Q: What is the target?

A: The type I secretion C-terminal target domain (VC_A0849 subclass) from Ruegeria marina.

Q: Here are the sequences.

Target: MYAGPGADVIVFSQGTDTALFFSTAFDQIDLSGVAEITDFADLSANHLADVGGNAVITDGLGNSLTISGVLSAALTADDFIF

Starting antibody Fv: VH: EVQLQQSGTVLARPGASVKMSCEASGYTFKILQIHWVKQRPGQGLEWIGAILANINLISYIQKFKGKAKLTAVTSTTSVYMELSSLTNEDSAVYYCTLIRNPDYTYYWGQGTLVTVSA VL: EIVLTQSPVTLSVTPGDSVSLSCRASRDVDDFLHWFQQTSHESPRLLIKYASERASGIPSRFSGSGSGTDFTLSINSVETEDFGMYFCQQVFGEVYTFGGGTKLEIK

This is the structural model for those sequences.
Amino acid sequence: MYAGPGADVIVFSQGTDTALFFSTAFDQIDLSGVAEITDFADLSANHLADVGGNAVITDGLGNSLTISGVLSAALTADDFIF
Amino acid sequence: EVQLQQSGTVLARPGASVKMSCEASGYTFKILQIHWVKQRPGQGLEWIGAILANINLISYIQKFKGKAKLTAVTSTTSVYMELSSLTNEDSAVYYCTLIRNPDYTYYWGQGTLVTVSA
Amino acid sequence: EIVLTQSPVTLSVTPGDSVSLSCRASRDVDDFLHWFQQTSHESPRLLIKYASERASGIPSRFSGSGSGTDFTLSINSVETEDFGMYFCQQVFGEVYTFGGGTKLEIK
Repeated sequence: MYAGPGADVIVFSQGTDTALFFSTAFDQIDLSGVAEITDFADLSANHLADVGGNAVITDGLGNSLTISGVLSAALTADDFIF
Repeated sequence: EVQLQQSGTVLARPGASVKMSCEASGYTFKILQIHWVKQRPGQGLEWIGAILANINLISYIQKFKGKAKLTAVTSTTSVYMELSSLTNEDSAVYYCTLIRNPDYTYYWGQGTLVTVSA
Repeated sequence: EIVLTQSPVTLSVTPGDSVSLSCRASRDVDDFLHWFQQTSHESPRLLIKYASERASGIPSRFSGSGSGTDFTLSINSVETEDFGMYFCQQVFGEVYTFGGGTKLEIK
């Protein structure tokens, strides 16, 4: 998955996916279709880790989204749609 | 309460392999990332690598690529590290650690002592 | 790999002294630097997270400062329980690294 220039919305989807060129200033990750993840506190505590210099979101069902070049601590609630 | 229980002391000969375990308990983990750290007697700490067990994503520092192998069983909270081609330089205590958000709390296992001698 | 250089290697002080320990990174790590203490044969404990935030339960005599490449751990009025090893760790890179450590010992 590619985040282009401007404000983009990346939808969390099935499988093992990677978001490239994600900007915390302009882009968002849409988790509204992910029942396993309820809010930013739940995401941060139960669904987010850093691996190899990248934040990784997992729904606990084998699906994941790797946010290339972004560490989990740089993410805030504003970066997500629930 | 979160606890990390590591397997017991290993006595090994040069050239052998050893596989040690780290079992997390005291919580239902939706995400489990275990880091491994080496400490030789009287020496500092060396980060070896980490495994995100849920999706088997693994990272190693270059020094330990080919030396250490991290594995996990996704149906359990156990993570393993295998050290191969052992030498005296591998004699150390090996810790596993777990970080819990949002408080960024570090949990450490008690360590596994590995002694390599001829 | 990001190299962390701690100085001094050893620091000999009397209880009640105030001290500063240095950690210098080979690259900019923003504030993604932690400090650990190891005062016994047991596992290290986290003192300072993200350069300046005290971990839960850590006494206020410990403080951290810095960003980028130069970081300092300060101990105001060293107590006898503080003697031991101090390590910095960066969590910015693809792989994590520790500094070589500073030994705080009684004079």

Where is the site?

A: It spans helical residues 44–46 and 72–74, strand residues including L48–V51 and V56, and loop residues such as F40 and L71. Numbering is sequential along each chain; binder residues carry VH or VL, and unlabelled ones are the target's. All structures and binding outcomes here are computed, with no experimental test.

Q: The starting design is the template, the best so far, until a trial beats it. What about VH I31T with VL F32Y?

A: VH I31 packs against N46–A49 and T58, VL F32 against L71 and A73. The pair is predicted to bind more weakly. Threonine hydrogen-bonds to N46 but loses the broad packing, and tyrosine keeps only L71. Either loss could matter.

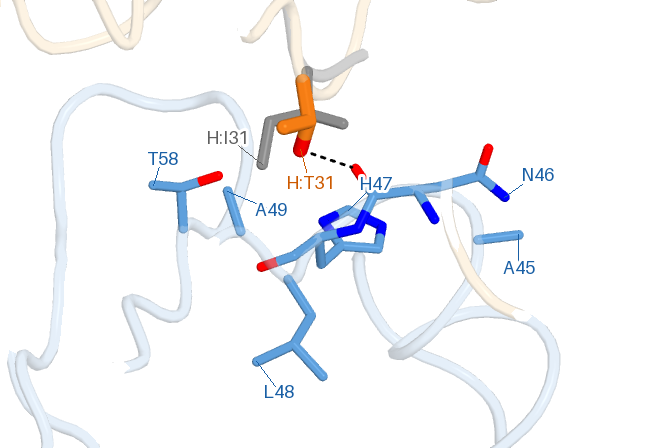
VH I31T beside A45–A49 and T58, with the old side chain gray, the new orange and target residues blue. The close-ups each come from a single predicted structure, whose polar contacts are dashed; the description keeps to bonds found in a majority of the models.

Q: VH L52F and I55T with VL F92N?

A: VH L52 rests on A49, V51 and V56; VH I55 grazes V56, T58, G62 and S64; VL F92 brushes L71. The calculation strongly disfavors this set. No reliable complex emerges, so the cause is unclear.

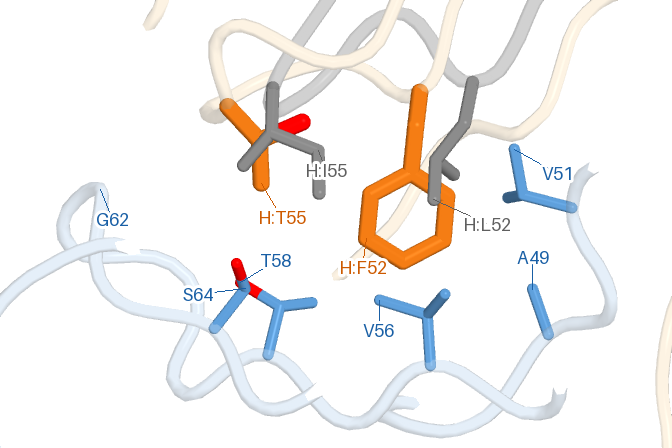
VH L52F and I55T near A49, V51, V56 and T58.

Q: VH I55S alone?

A: Although the isoleucine's contacts are light, this is expected to be a much weaker binder. Its placement is uncertain; nonpolar bulk here may support the CDR-H2 loop.

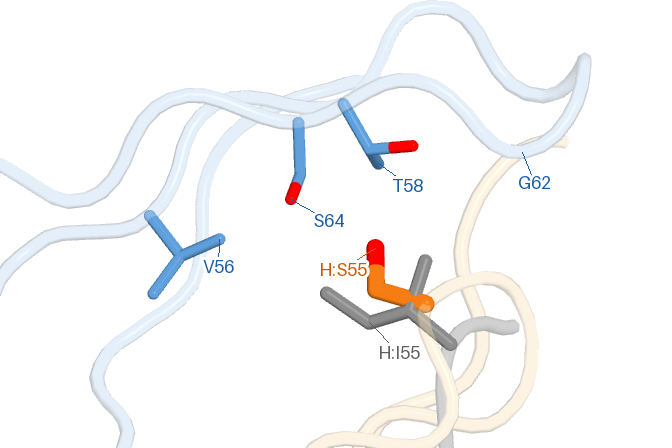
VH I55S near V56, T58, G62 and S64.

Q: VH N101L?

A: The asparagine skims S44, A45 and L48. Predicted binding is essentially unchanged, so the template stays. Leucine packs against L48, evidently with little net benefit.

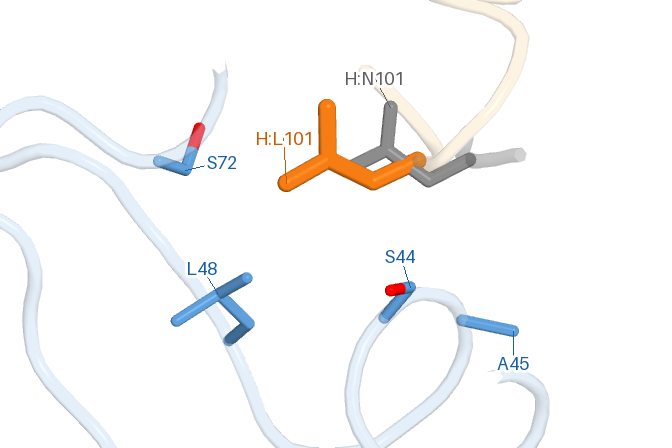
VH N101L near S44, A45, L48 and S72.

Q: VH Y27E and I31T with VL F32M?

A: VH Y27 grazes N46, while the other two cover N46–A49, T58, L71 and A73. This comes out far behind in the prediction, without a dependable structure. Lost hydrophobic packing is one possible reason.

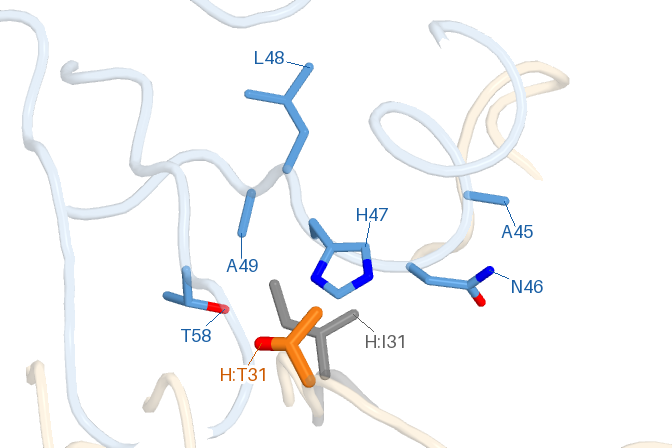
VH I31T near A45–A49 and T58.

Q: VH I31S and P102V with VL G93W?

A: Besides the VH I31 patch, VH P102 meets A45 and VL G93 just reaches G53. The trio is predicted to bind far more weakly. The binding arrangement is unresolved, and no single replacement can be blamed.

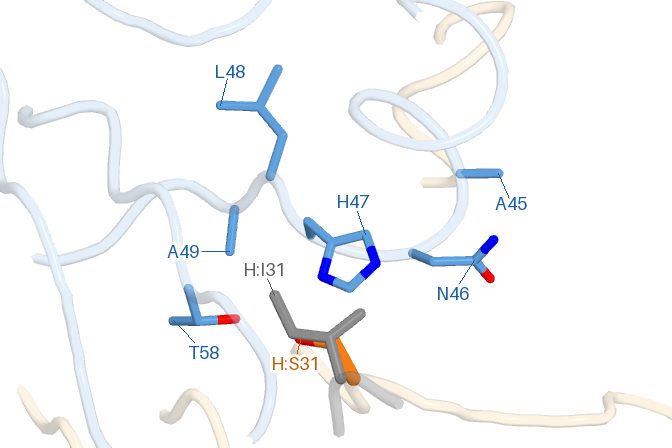
VH I31S near A45–A49 and T58.

Q: VH Q33L?

A: The glutamine hydrogen-bonds to the D50 backbone. Leucine comes out ahead in the prediction and enters the template. It only brushes A49, D50 and V51, but a nonpolar group may be easier to bury beside this strand.

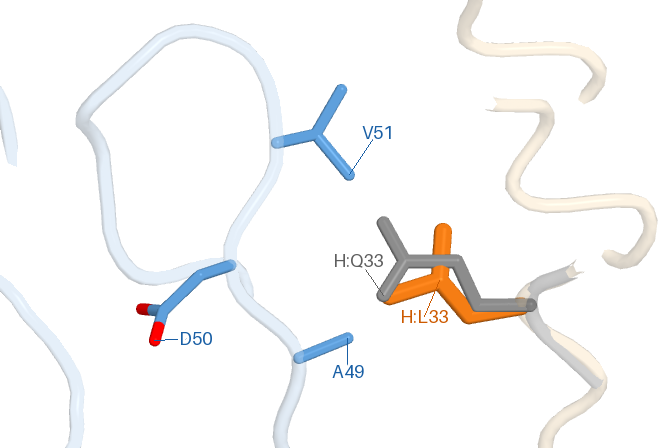
VH Q33L beside A49, D50 and V51.

Q: VH N101S with P102Y?

A: Both old residues lightly touch A45, the asparagine also S44 and L48. The calculation favors the pair, and both are carried forward. Serine packs against A49 and D50 and hydrogen-bonds to the D50 backbone. Tyrosine covers F40, S44, L48, S72 and A73, and both backbones bond to S72. A small polar residue beside a large ring probably fills this surface better.

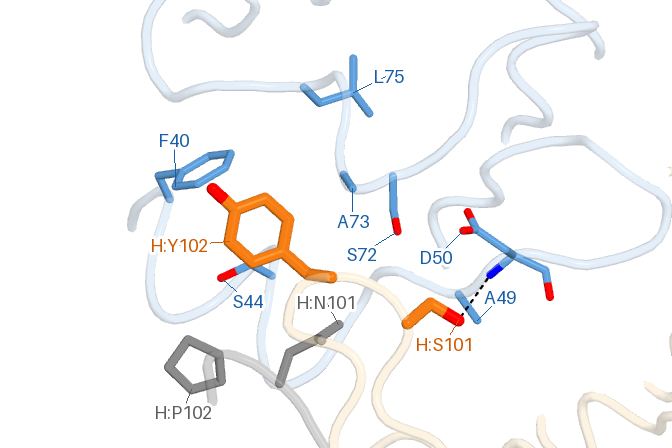
VH N101S and P102Y near F40, S44, D50 and S72, with the old binder laid onto the new pose.

Q: VH L57R with VL F92Y?

A: The leucine lies on V51 and V56; the phenylalanine brushes L71. A much weaker binder is expected, with no trustworthy placement. A charge may suit those valines poorly, though it is not tested alone.

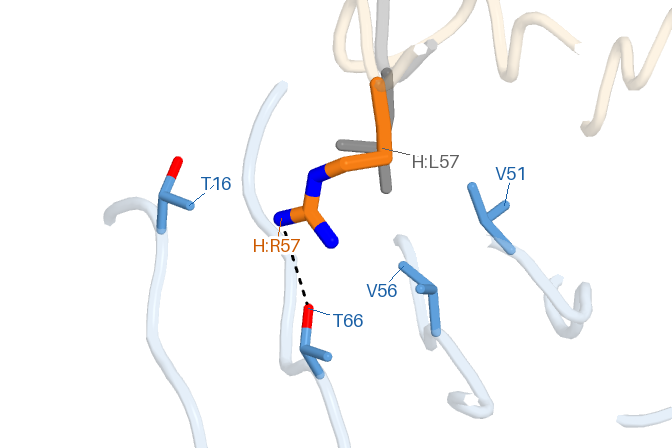
VH L57R near V51 and V56.

Q: VH N54Q?

A: The asparagine has no consistent target contact. The replacement is disfavored by the calculation. Glutamine has none either, but VH S101 loses packing on A49 and D50, and VH Y102 on F40, suggesting an indirect effect.

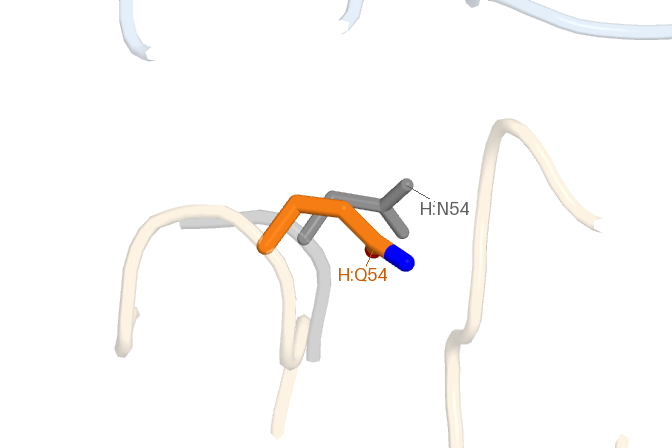
VH N54Q, with no target residue close enough to draw.

Q: VH K30D, I31V and R100I?

A: VH K30 packs and bonds with N46, VH I31 covers N46–A49, and VH R100 meets A45. Together they are predicted to bind much more weakly. Aspartate gains a hydrogen bond to H47, but valine misses L48 and A49, and the new isoleucine only skims S44 and A45. Reduced packing may outweigh the bond.

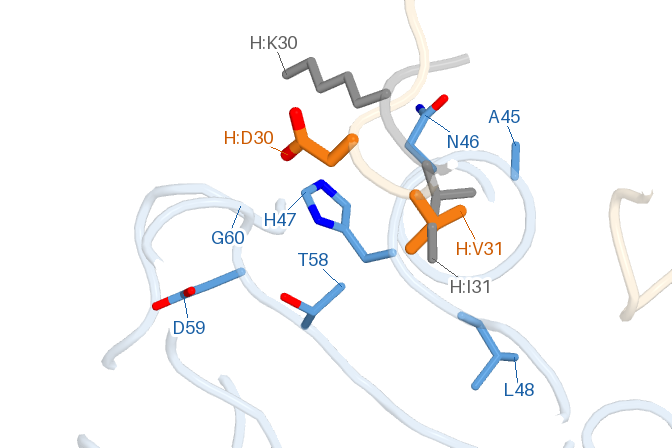
VH K30D and I31V near N46, H47, L48 and G60.

Q: VH Y104G with VL F32Y and F92G?

A: VH Y104 has no lasting contact; VL F32 packs against L71 and A73, and VL F92 grazes L71. This is expected to be a stronger binder and becomes the template. The contacts do not explain why: the new tyrosine keeps only L71, and VH Y102 loses its S72 bond.

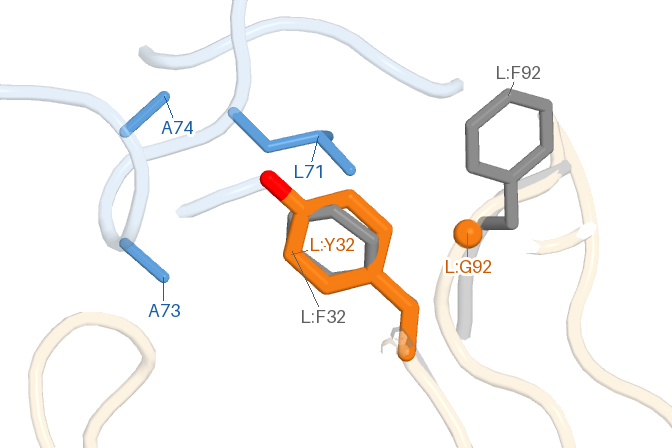
VL F32Y and F92G near L71, A73 and A74.

Q: VH D103F with VL V91S and V95S?

A: Only VL V91 touches the target, lightly at L71. The set is predicted to bind more tightly, and all three join the template. Phenylalanine packs against S44 and A45, and VH Y102 regains its S72 bond. The ring covering this helix plausibly helps, though the serines may contribute.

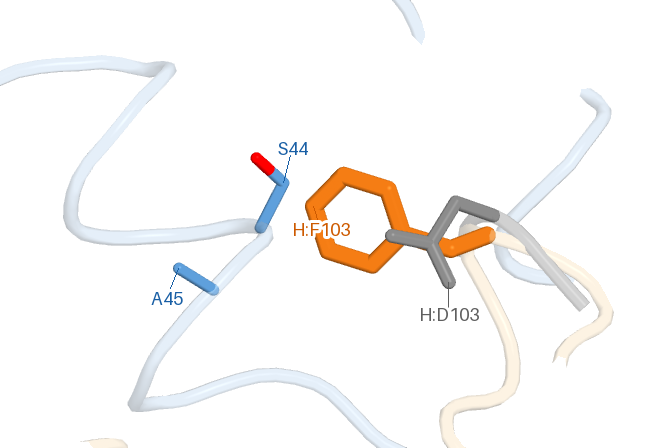
VH D103F beside S44 and A45.

Q: VH L33I?

A: Leucine now packs against A49. The prediction is about level, and leucine stays. Isoleucine keeps that contact; VH R100 gains a bond to A45 while VH S101 loses one to D50, perhaps an even trade.

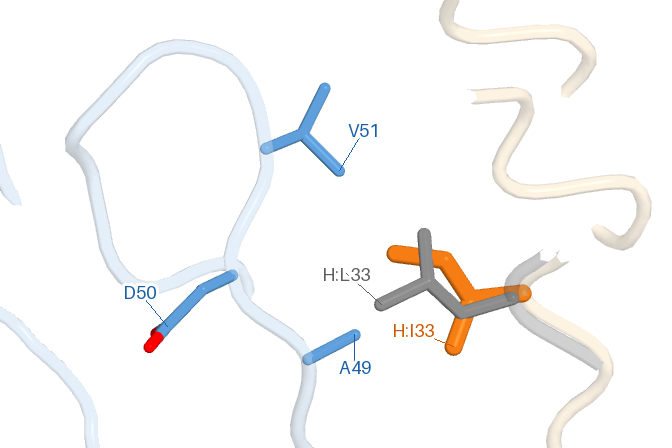
VH L33I beside A49, D50 and V51.

Q: VH R100L and Y102R with VL Y32F?

A: VH R100 grazes A45, VH Y102 covers F40, S44, L48 and S72, and VL Y32 meets L71. The prediction puts this far behind. The new arginine keeps those contacts and adds backbone bonds at S72 and L75, phenylalanine reaches A73, and leucine loses touch. Burying a charge beside F40 and L48 may cost more than the bonds repay.

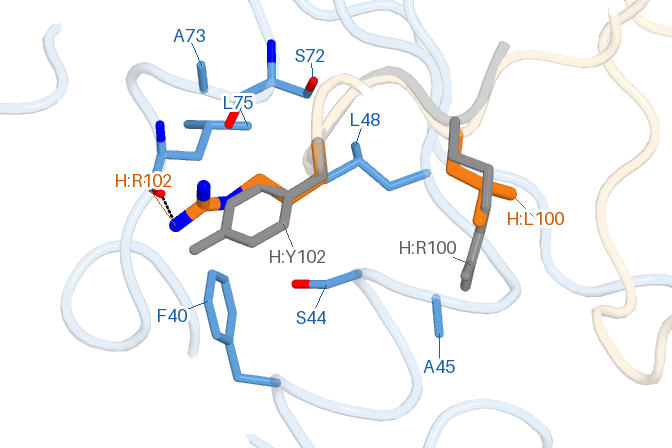
VH R100L and Y102R near F40, A45, L48, S72 and L75.

Q: VL Y32R with Y50F?

A: These tyrosines rest on L71 and A73 respectively. The calculation shows no clear difference, so the template stands. Both contacts survive, suggesting that neither hydroxyl is essential.

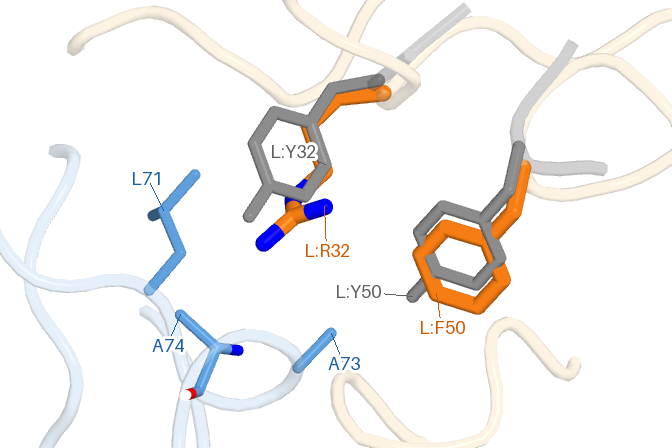
VL Y32R and Y50F near L71, A73 and A74.

Q: VH L33D?

A: This replaces the leucine against A49 and is predicted to bind far more weakly. Aspartate only skims A49 and D50. Lost packing and repulsion from D50 are likely reasons, consistent with leucine and isoleucine faring best here.

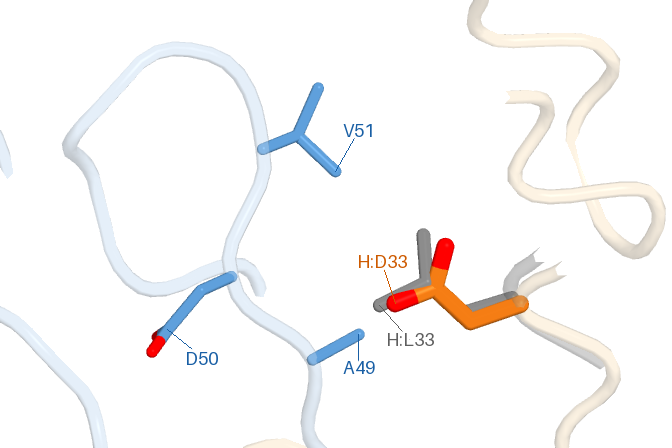
VH L33D beside A49, D50 and V51.

Q: VH F29W, R100K and F103V?

A: VH F29 grazes A45 and N46, VH R100 grazes A45, and VH F103 packs against S44 and A45. The combination comes out behind in the prediction. Tryptophan and lysine keep the light contacts, but valine no longer reaches the helix and VH K30 loses its N46 bond; either loss may contribute.

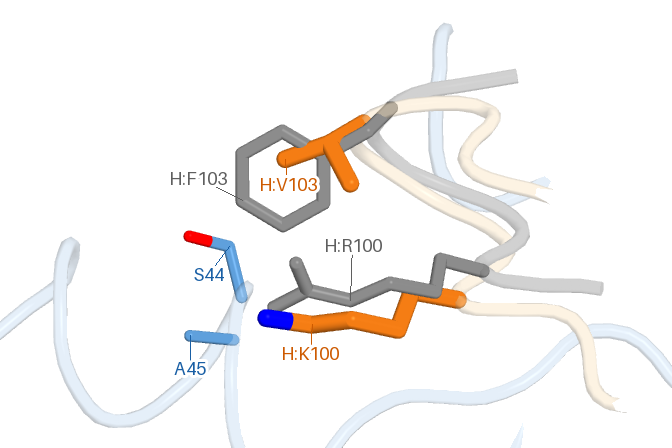
VH R100K and F103V near S44 and A45.

Q: Which design is best overall?

A: The template carrying VH Q33L, N101S, P102Y, D103F and Y104G with VL F32Y, V91S, F92G and V95S. It is predicted to bind far more tightly than the start, with a confidently modelled interface.

Final sequence: VH: EVQLQQSGTVLARPGASVKMSCEASGYTFKILLIHWVKQRPGQGLEWIGAILANINLISYIQKFKGKAKLTAVTSTTSVYMELSSLTNEDSAVYYCTLIRSYFGTYYWGQGTLVTVSA VL: EIVLTQSPVTLSVTPGDSVSLSCRASRDVDDYLHWFQQTSHESPRLLIKYASERASGIPSRFSGSGSGTDFTLSINSVETEDFGMYFCQQSGGESYTFGGGTKLEIK

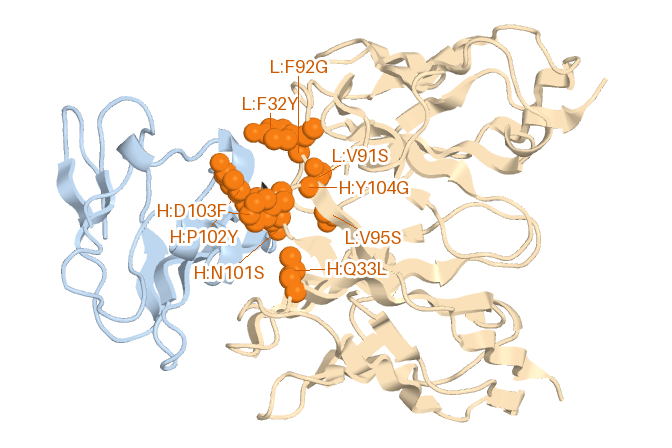
The final complex, target pale blue and binder pale orange, with changed side chains as orange spheres.

Q: What does this target want from a binder?

A: The predictions favor nonpolar coverage anchored by backbone hydrogen bonds. Aliphatic side chains at VH 31, 33, 52 and 57 cover N46–A49, V51 and V56, supported by VH I55, while VH K30 holds N46. CDR-H3 does best with a small hydrogen-bonding residue at VH 101 by D50, tyrosine at VH 102 against F40 and L48, and phenylalanine at VH 103 over S44 and A45. VL 32 and 50 cover L71 and A73 and tolerate some variation.

The calculations argue against aspartate at VH 33, serine at VH 55 and glutamine at VH 54. Shrinking VH 31 or 103, or placing arginine at VH 57 or 102, also looks unfavorable, though that evidence comes only from combined replacements.